User: The target is a bacterial mRNA interferase, and the binder is a nanobody.

Target sequence: MVRGDIYDARLSPVEGSEQAGTRPVVIVSRDAINHNSPVIVVIPLTDAANVRRVYPNNVPIPSGEGGLTLDSVALAGQVRAIAVTRLVRRRGALPPATMSAIDRALRITLDL

Starting nanobody, numbered sequentially: EVQLAESGGGLVEPGGSLRLSCAASGRTSGILSMGWGRQAPGKQRELVATIRRSGVANYVDSVKGRFTISRDNAKNTVYLQMNSLKPEDTAVYYCNAMYRDSSGDYELSWGQGTQVTVSS

Predicted structure:
Amino acid sequence: MVRGDIYDARLSPVEGSEQAGTRPVVIVSRDAINHNSPVIVVIPLTDAANVRRVYPNNVPIPSGEGGLTLDSVALAGQVRAIAVTRLVRRRGALPPATMSAIDRALRITLDL
Amino acid sequence: EVQLAESGGGLVEPGGSLRLSCAASGRTSGILSMGWGRQAPGKQRELVATIRRSGVANYVDSVKGRFTISRDNAKNTVYLQMNSLKPEDTAVYYCNAMYRDSSGDYELSWGQGTQVTVSS
């Protein structure tokens, strides 16, 4: 499991508008963390239909990238730490250009 | 940078058919996929069908076997053939496109919507 991988992950229980259920996530923690820690950092994806407006910290991801079967949007504003035991299965990996957009969305989200 | 225009909505009896069209204009060379979503009163918008530039189509289960998405790449137009319509198909249908903008970033656009009403 490496940075830029898409996994299905169990995200429940949650509160409020947090993304819930089993859904795709992108791994955004550095690989030293991914290989050595029981806790990793991810961004949840939602179906594009759920996104009425695309904000600067949202990243649209077309179907086919990362093994996604539907057009999706990565919600960098919901970046979170999860236990690796929440990962269910790997779907694929995002290409470098999409990960550059993820990087920009994280900088926006975290004011870096 | 991509504008979407839907057409073909209307009032139809249960069991009837409609064909929706969505024409894309603007920077259409960057379009990777097009599709349809729908929003019924009081419900969240849901994806209905998508089609990639390659022609690969995906559908939600509730419309499989009844709806067919197709595209004309030369015209940058997608179609949704809706057969065996049911009252539960009543919704505003929105076209969408996933495309690469002039900066190389992916963008998602939605059209303005076309009303489909299935009623006796």

Model: All structures and binding effects discussed here are computed predictions, with no experimental measurements behind them.

User: The first step is M98P/L108A, both in CDR3. The binder's Met98 rests against the target's Pro60, Ile61, Pro62 and Asp71, and Leu108 against its Ala48 and Val54. What happens?

Model: Computed binding goes down sharply, and no reliable bound arrangement emerges. Proline constrains the backbone and alanine removes most of leucine's nonpolar surface, so either could be responsible. The starting design remains the current lead.

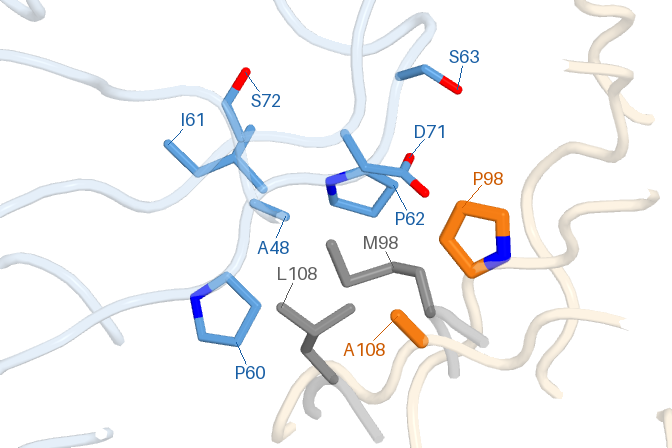
M98P/L108A near the target's Ala48, Pro60, Pro62 and Asp71, with old side chains gray, new ones orange and target residues blue. Dashes in these pictures mark polar contacts in a single prediction; the text goes by what most predictions agree on, which may be fewer bonds.

User: What about L108M alone, replacing the leucine that touches the target's Ala48 and Val54?

Model: It is predicted to be tolerated, with little difference either way. Met108 keeps those contacts and also reaches the target's Val51. A flexible nonpolar chain of similar size seems to do leucine's job, but the change is not kept.

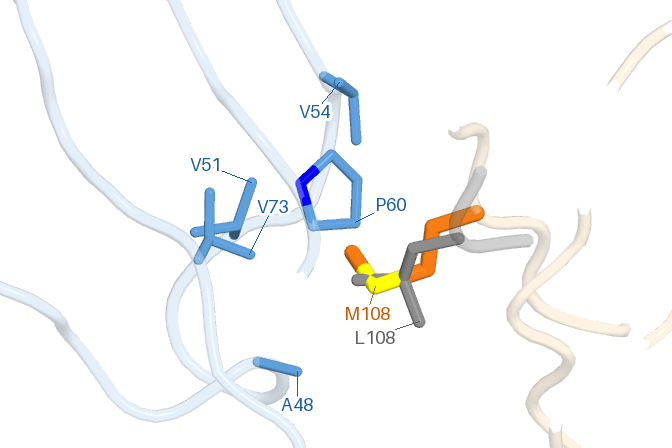
L108M beside the target's Ala48, Val51 and Val54.

User: Next is D105E/L108Y. The binder's Asp105 forms a salt bridge with the target's Arg104, and Leu108 still lies on Ala48 and Val54.

Model: This pair is expected to hurt badly, leaving the binder's placement uncertain. Glutamate keeps the charge but may be too long for the salt bridge, while tyrosine may crowd the space leucine fills. Their effects cannot be separated, and both are dropped.

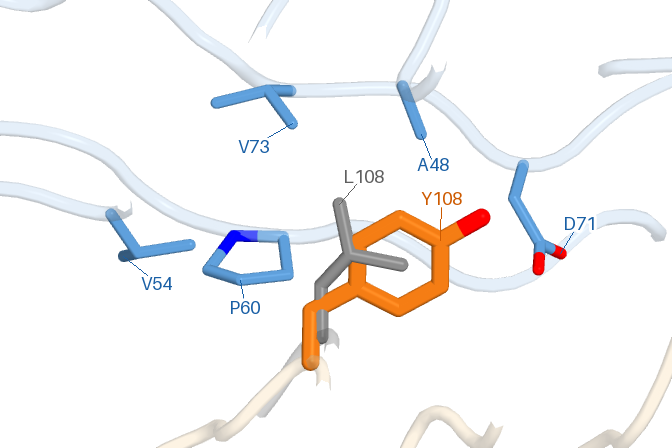
Close-up of L108Y with the target's Ala48, Val54 and Pro60.

User: How does Y106W fare? Tyr106, in CDR3, contacts the target's Pro60, Pro62, Glu65 and Thr98, with a hydrogen bond to Glu65.

Model: Computed binding goes up, making this the current lead. Trp106 no longer touches Thr98 but retains the rest, including the hydrogen bond. Its broader ring may cover the prolines better.

Elsewhere, the binder's Arg52 gains a hydrogen bond to the backbone of the target's Ser63. The binder's Ser33 loses its bond to Asp71, Leu47 leaves Leu70, and Met98 leaves Ile61, so the cause may not be purely local.

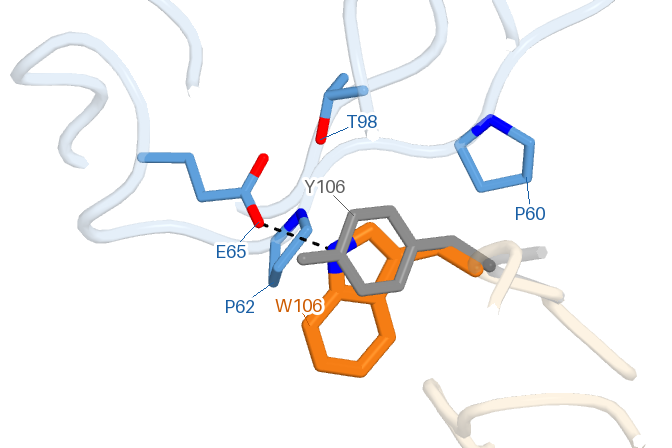
Y106W among the target's Pro60, Pro62, Glu65 and Thr98.

User: Then comes S33T/W106M. Ser33, in CDR1, now only grazes the target's Asp71, while Trp106 covers Pro60 and Pro62 and bonds to Glu65.

Model: Together they are predicted to be advantageous, and the current lead takes both. Thr33 hydrogen-bonds to Asp71, perhaps because its branched side chain holds the hydroxyl in position. Met106 stays on the prolines but gives up Glu65, suggesting that bond is dispensable. Neither change can be credited alone.

The binder's Leu47 also picks up the target's Asp47 and Ala48, and Leu32 loses Pro62. The binder's Arg52 now leans on Ser63, though it loses the bond to that residue's backbone.

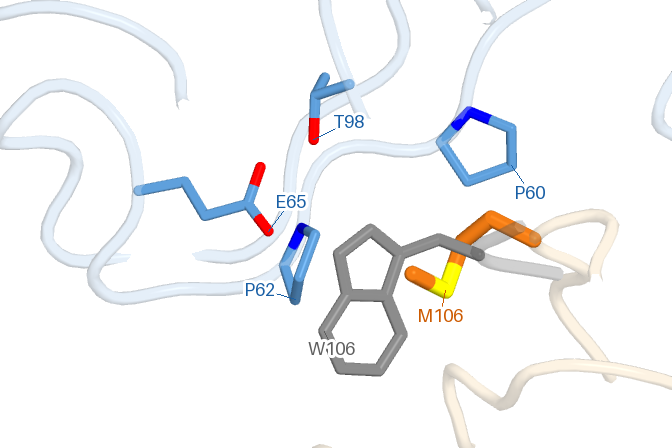
W106M with the target's Pro60, Pro62, Glu65 and Thr98.

User: What does M98Y do? In the current lead, Met98 lies against the target's Pro60, Ile61, Pro62 and Asp71.

Model: It is predicted to be severely damaging, and no convincing complex forms. A rigid aromatic ring probably cannot fit where methionine bends along this target loop. Met98 stays.

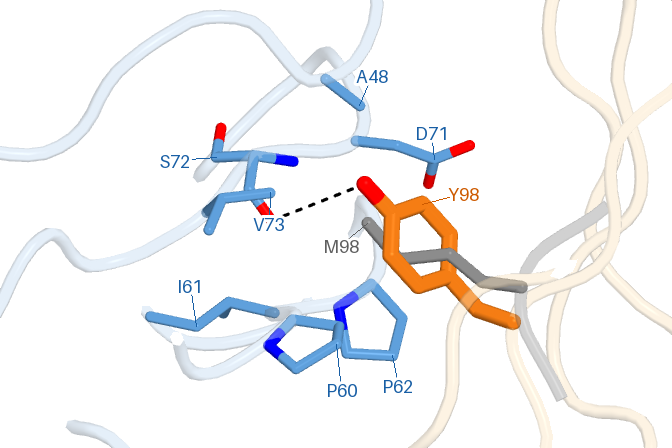
M98Y beside the target's Pro60, Ile61, Pro62 and Asp71.

User: Now R52W, in CDR2. The binder's Arg52 both touches and hydrogen-bonds to the target's Ser63.

Model: Computed binding drops steeply, with no dependable docking position. Tryptophan loses the positive charge and probably cannot reproduce the reach and hydrogen bonding of arginine's flexible side chain. The current lead is unchanged.

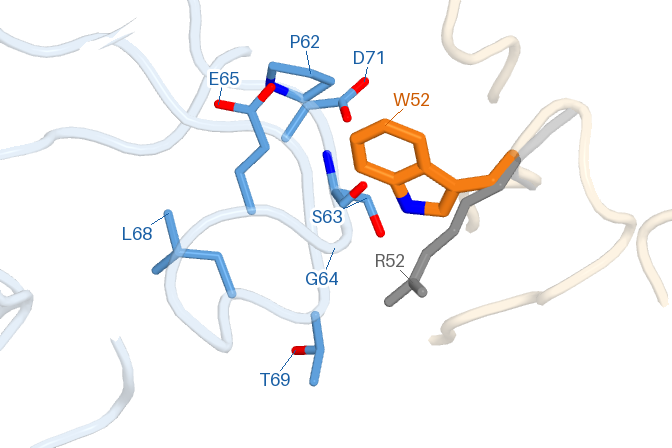
R52W laid onto the earlier design's pose, near the target's Pro62, Ser63, Gly64 and Glu65.

User: And R52G, removing the side chain that meets the target's Ser63?

Model: That is also expected to hurt greatly, and the binder again has no settled placement. Glycine cannot crowd the target, although it may loosen the loop. Losing arginine's own interactions is the simplest explanation for both results, and Arg52 stays.

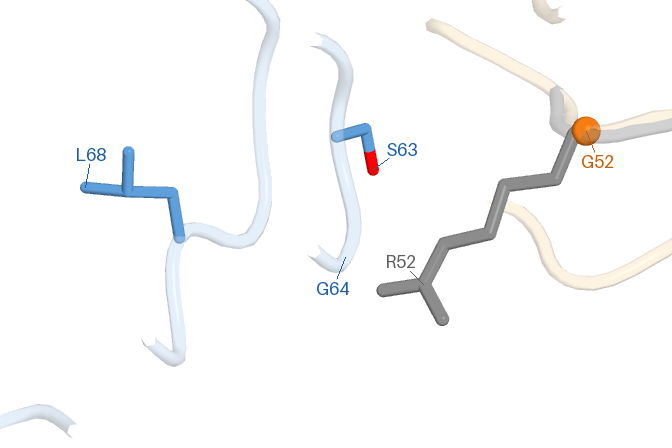
R52G overlaid on the earlier design's pose, with the target's Ser63, Gly64 and Leu68.

User: The next step is M98Y/L108V. Met98 contacts the target's Pro60 to Pro62 stretch and Asp71, and Leu108 contacts Ala48 and Val54.

Model: The combination is predicted to be highly damaging, without a trustworthy bound structure, and is set aside. M98Y did the same alone, so this says little about valine at 108 beyond its failure to compensate.

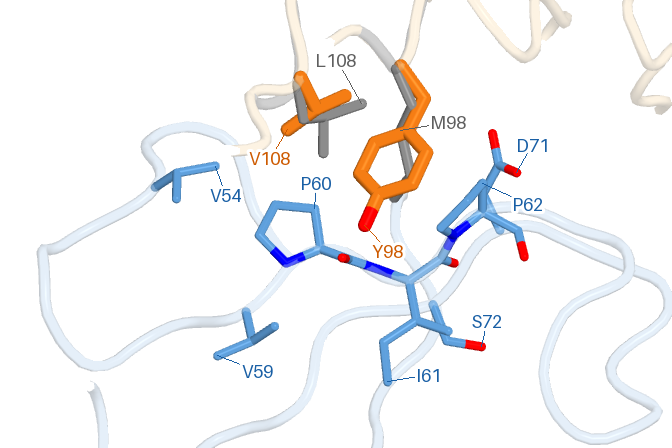
M98Y/L108V placed on the earlier design's pose, near the target's Val54, Pro60, Pro62 and Asp71.

User: What about R52Y/L108M? The binder's Arg52 bonds to the target's Ser63, and Leu108 sits on Ala48 and Val54.

Model: Computed binding goes far down, the complex is left uncertain, and neither change is kept. L108M was tolerated in the starting design, which makes the loss of arginine the likelier cause.

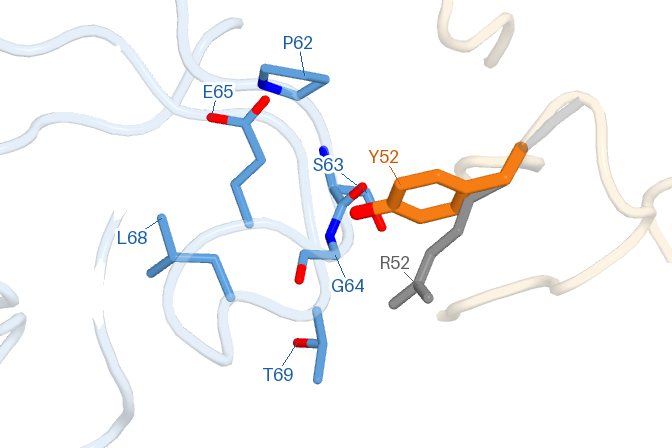
R52Y superimposed on the earlier design's pose, with the target's Pro62, Ser63 and Gly64.

User: How about R100H, in CDR3? Arg100 just brushes the target's Ala97.

Model: Computed binding is essentially unchanged. His100 makes no lasting contact with the target, so this position seems to contribute little with either side chain. The current lead keeps arginine.

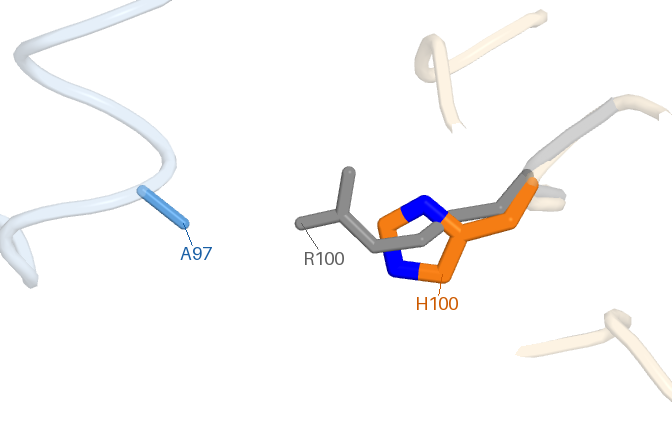
R100H near the target's Ala97.

User: What does R52Y do by itself, in place of the arginine bonded to the target's Ser63?

Model: A large fall in computed binding follows, with no credible bound arrangement, so the change is discarded. This shows that R52Y is enough to account for the earlier result with L108M. Tyrosine can donate a hydrogen bond, but apparently lacks the geometry or charge this site favors.

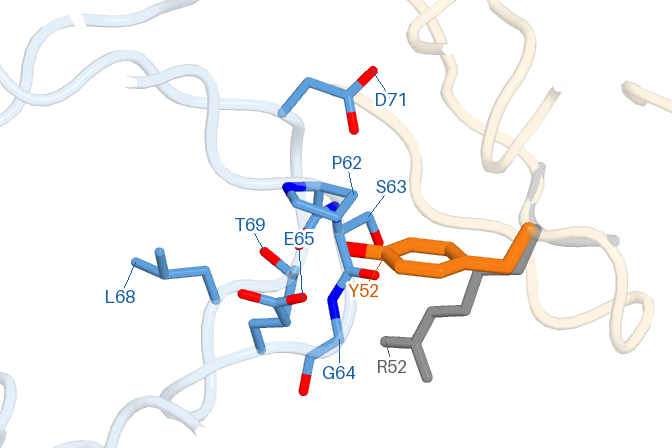
R52Y laid onto the earlier design's pose, beside the target's Ser63, Gly64, Glu65 and Asp71.

User: Next is T33A/R52Y. The binder's Thr33 hydrogen-bonds to the target's Asp71, and its Arg52 to Ser63.

Model: These are expected to hurt heavily, and the binder finds no clear position. Alanine cannot make threonine's hydrogen bond, but any cost is masked by R52Y, which is sufficient alone. The current lead stands.

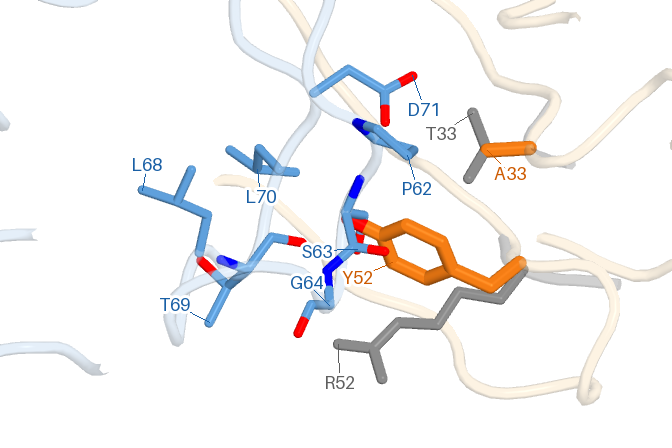
T33A/R52Y overlaid on the earlier design's pose, near the target's Pro62, Ser63 and Asp71.

User: What happens with M98I? Met98 still touches the target's Pro60, Ile61, Pro62 and Asp71.

Model: This is expected to help, and it joins the current lead. Ile98 holds the prolines and Asp71 while releasing Ile61. The binder's Leu32 regains Pro62 and Met106 reaches Val59, although its Gln39 loses a hydrogen bond to the target's Arg52. A compact, branched side chain may let its neighbors settle closer, which would also fit the poor result with bulky tyrosine.

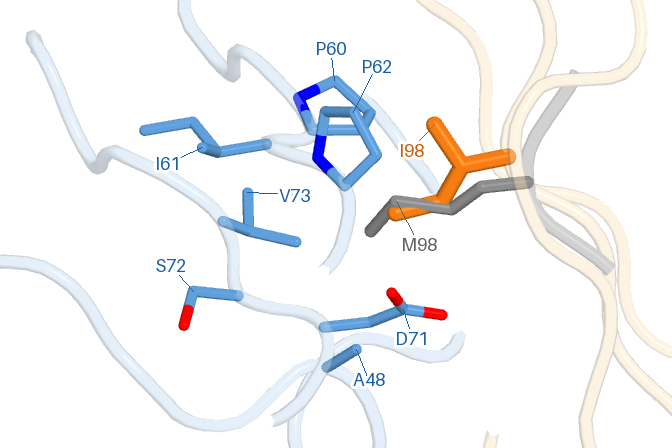
M98I with the target's Pro60, Ile61, Pro62 and Asp71.

User: Now N58L/E107D. Asn58, in CDR2, rests on the target's Thr69, and Glu107, in CDR3, lightly touches Val54 and Pro60.

Model: Computed binding goes down a long way, so neither is adopted. Leu58 and Asp107 contact the same target residues as before, which leaves the drop without a clear local explanation.

Elsewhere, the binder's Leu47 trades Ala48 for Asp71, Thr50 loses Leu70, and Arg52 no longer leans on Ser63, while Gln39 regains its bond to the target's Arg52. The binder may have shifted unfavorably, but either change could be behind that.

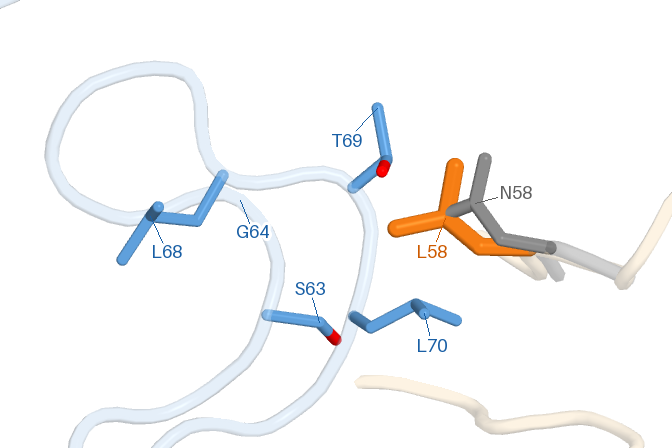
N58L near the target's Leu68, Thr69 and Leu70.

User: And I98V/M106N? Ile98 contacts the target's Pro60, Pro62 and Asp71, and Met106 lies across Val59, Pro60 and Pro62.

Model: The pair is predicted to be tolerated, with no real gain, and is not carried forward. Val98 keeps isoleucine's contacts. Asn106 still touches Pro60 and hydrogen-bonds to its backbone and to the target's Thr98, which the binder's Arg100 now bonds to as well. These polar contacts may offset the lost packing on Val59 and Pro62.

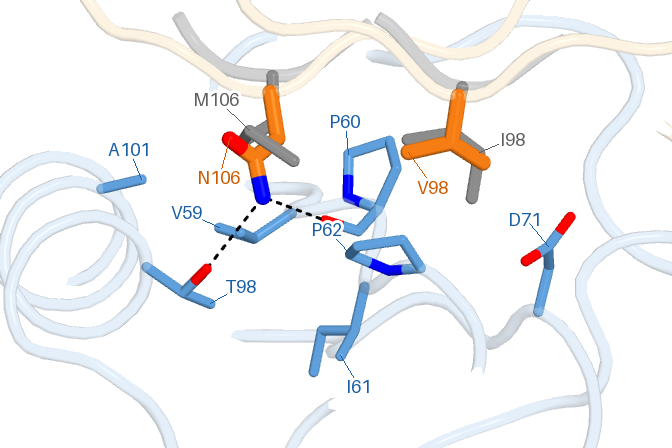
I98V/M106N among the target's Val59, Pro60, Pro62, Asp71 and Thr98.

User: Which design comes out best overall?

Model: The current lead, which carries S33T/M98I/Y106M relative to the start. Its computed binding is much higher, and its interface is predicted with confidence.

Final sequence: EVQLAESGGGLVEPGGSLRLSCAASGRTSGILTMGWGRQAPGKQRELVATIRRSGVANYVDSVKGRFTISRDNAKNTVYLQMNSLKPEDTAVYYCNAIYRDSSGDMELSWGQGTQVTVSS

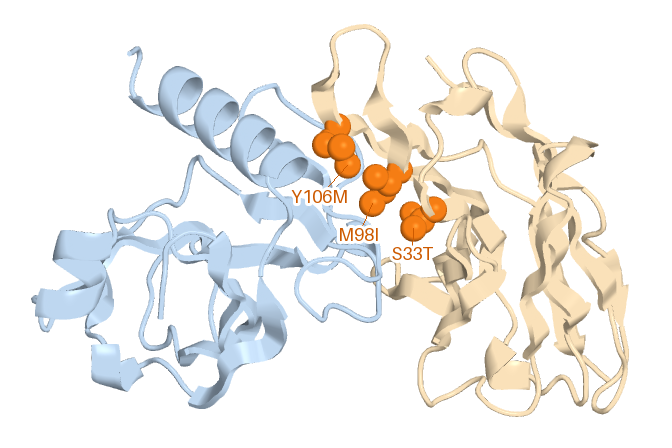
The whole final complex, with the target pale blue, the binder pale orange and side chains that differ from the start as orange spheres.

User: What does this target want from a binder?

Model: The predictions favor nonpolar cover over the target's Pro60 and Pro62, with polar contacts around it. Binder position 98 suits a compact aliphatic residue, with isoleucine preferred to methionine and valine tolerated alongside Asn106. Position 106 is more accommodating: tryptophan improves on tyrosine, and methionine, introduced with Thr33, serves in the best design. Position 108 accepts leucine or methionine against the target's Val54.

Among the polar contacts, the predictions most clearly favor keeping the binder's Arg52 at the target's Ser63. The best design also pairs Thr33 with the target's Asp71 and Asp105 with its Arg104, while framework Leu47 and Trp110 rest on its Ala49, though none of these is tested in isolation.

The predictions argue against tyrosine at 98 and against tryptophan, tyrosine or glycine at 52. They also disfavor M98P/L108A, D105E/L108Y and N58L/E107D as pairs, without showing which change in each is responsible.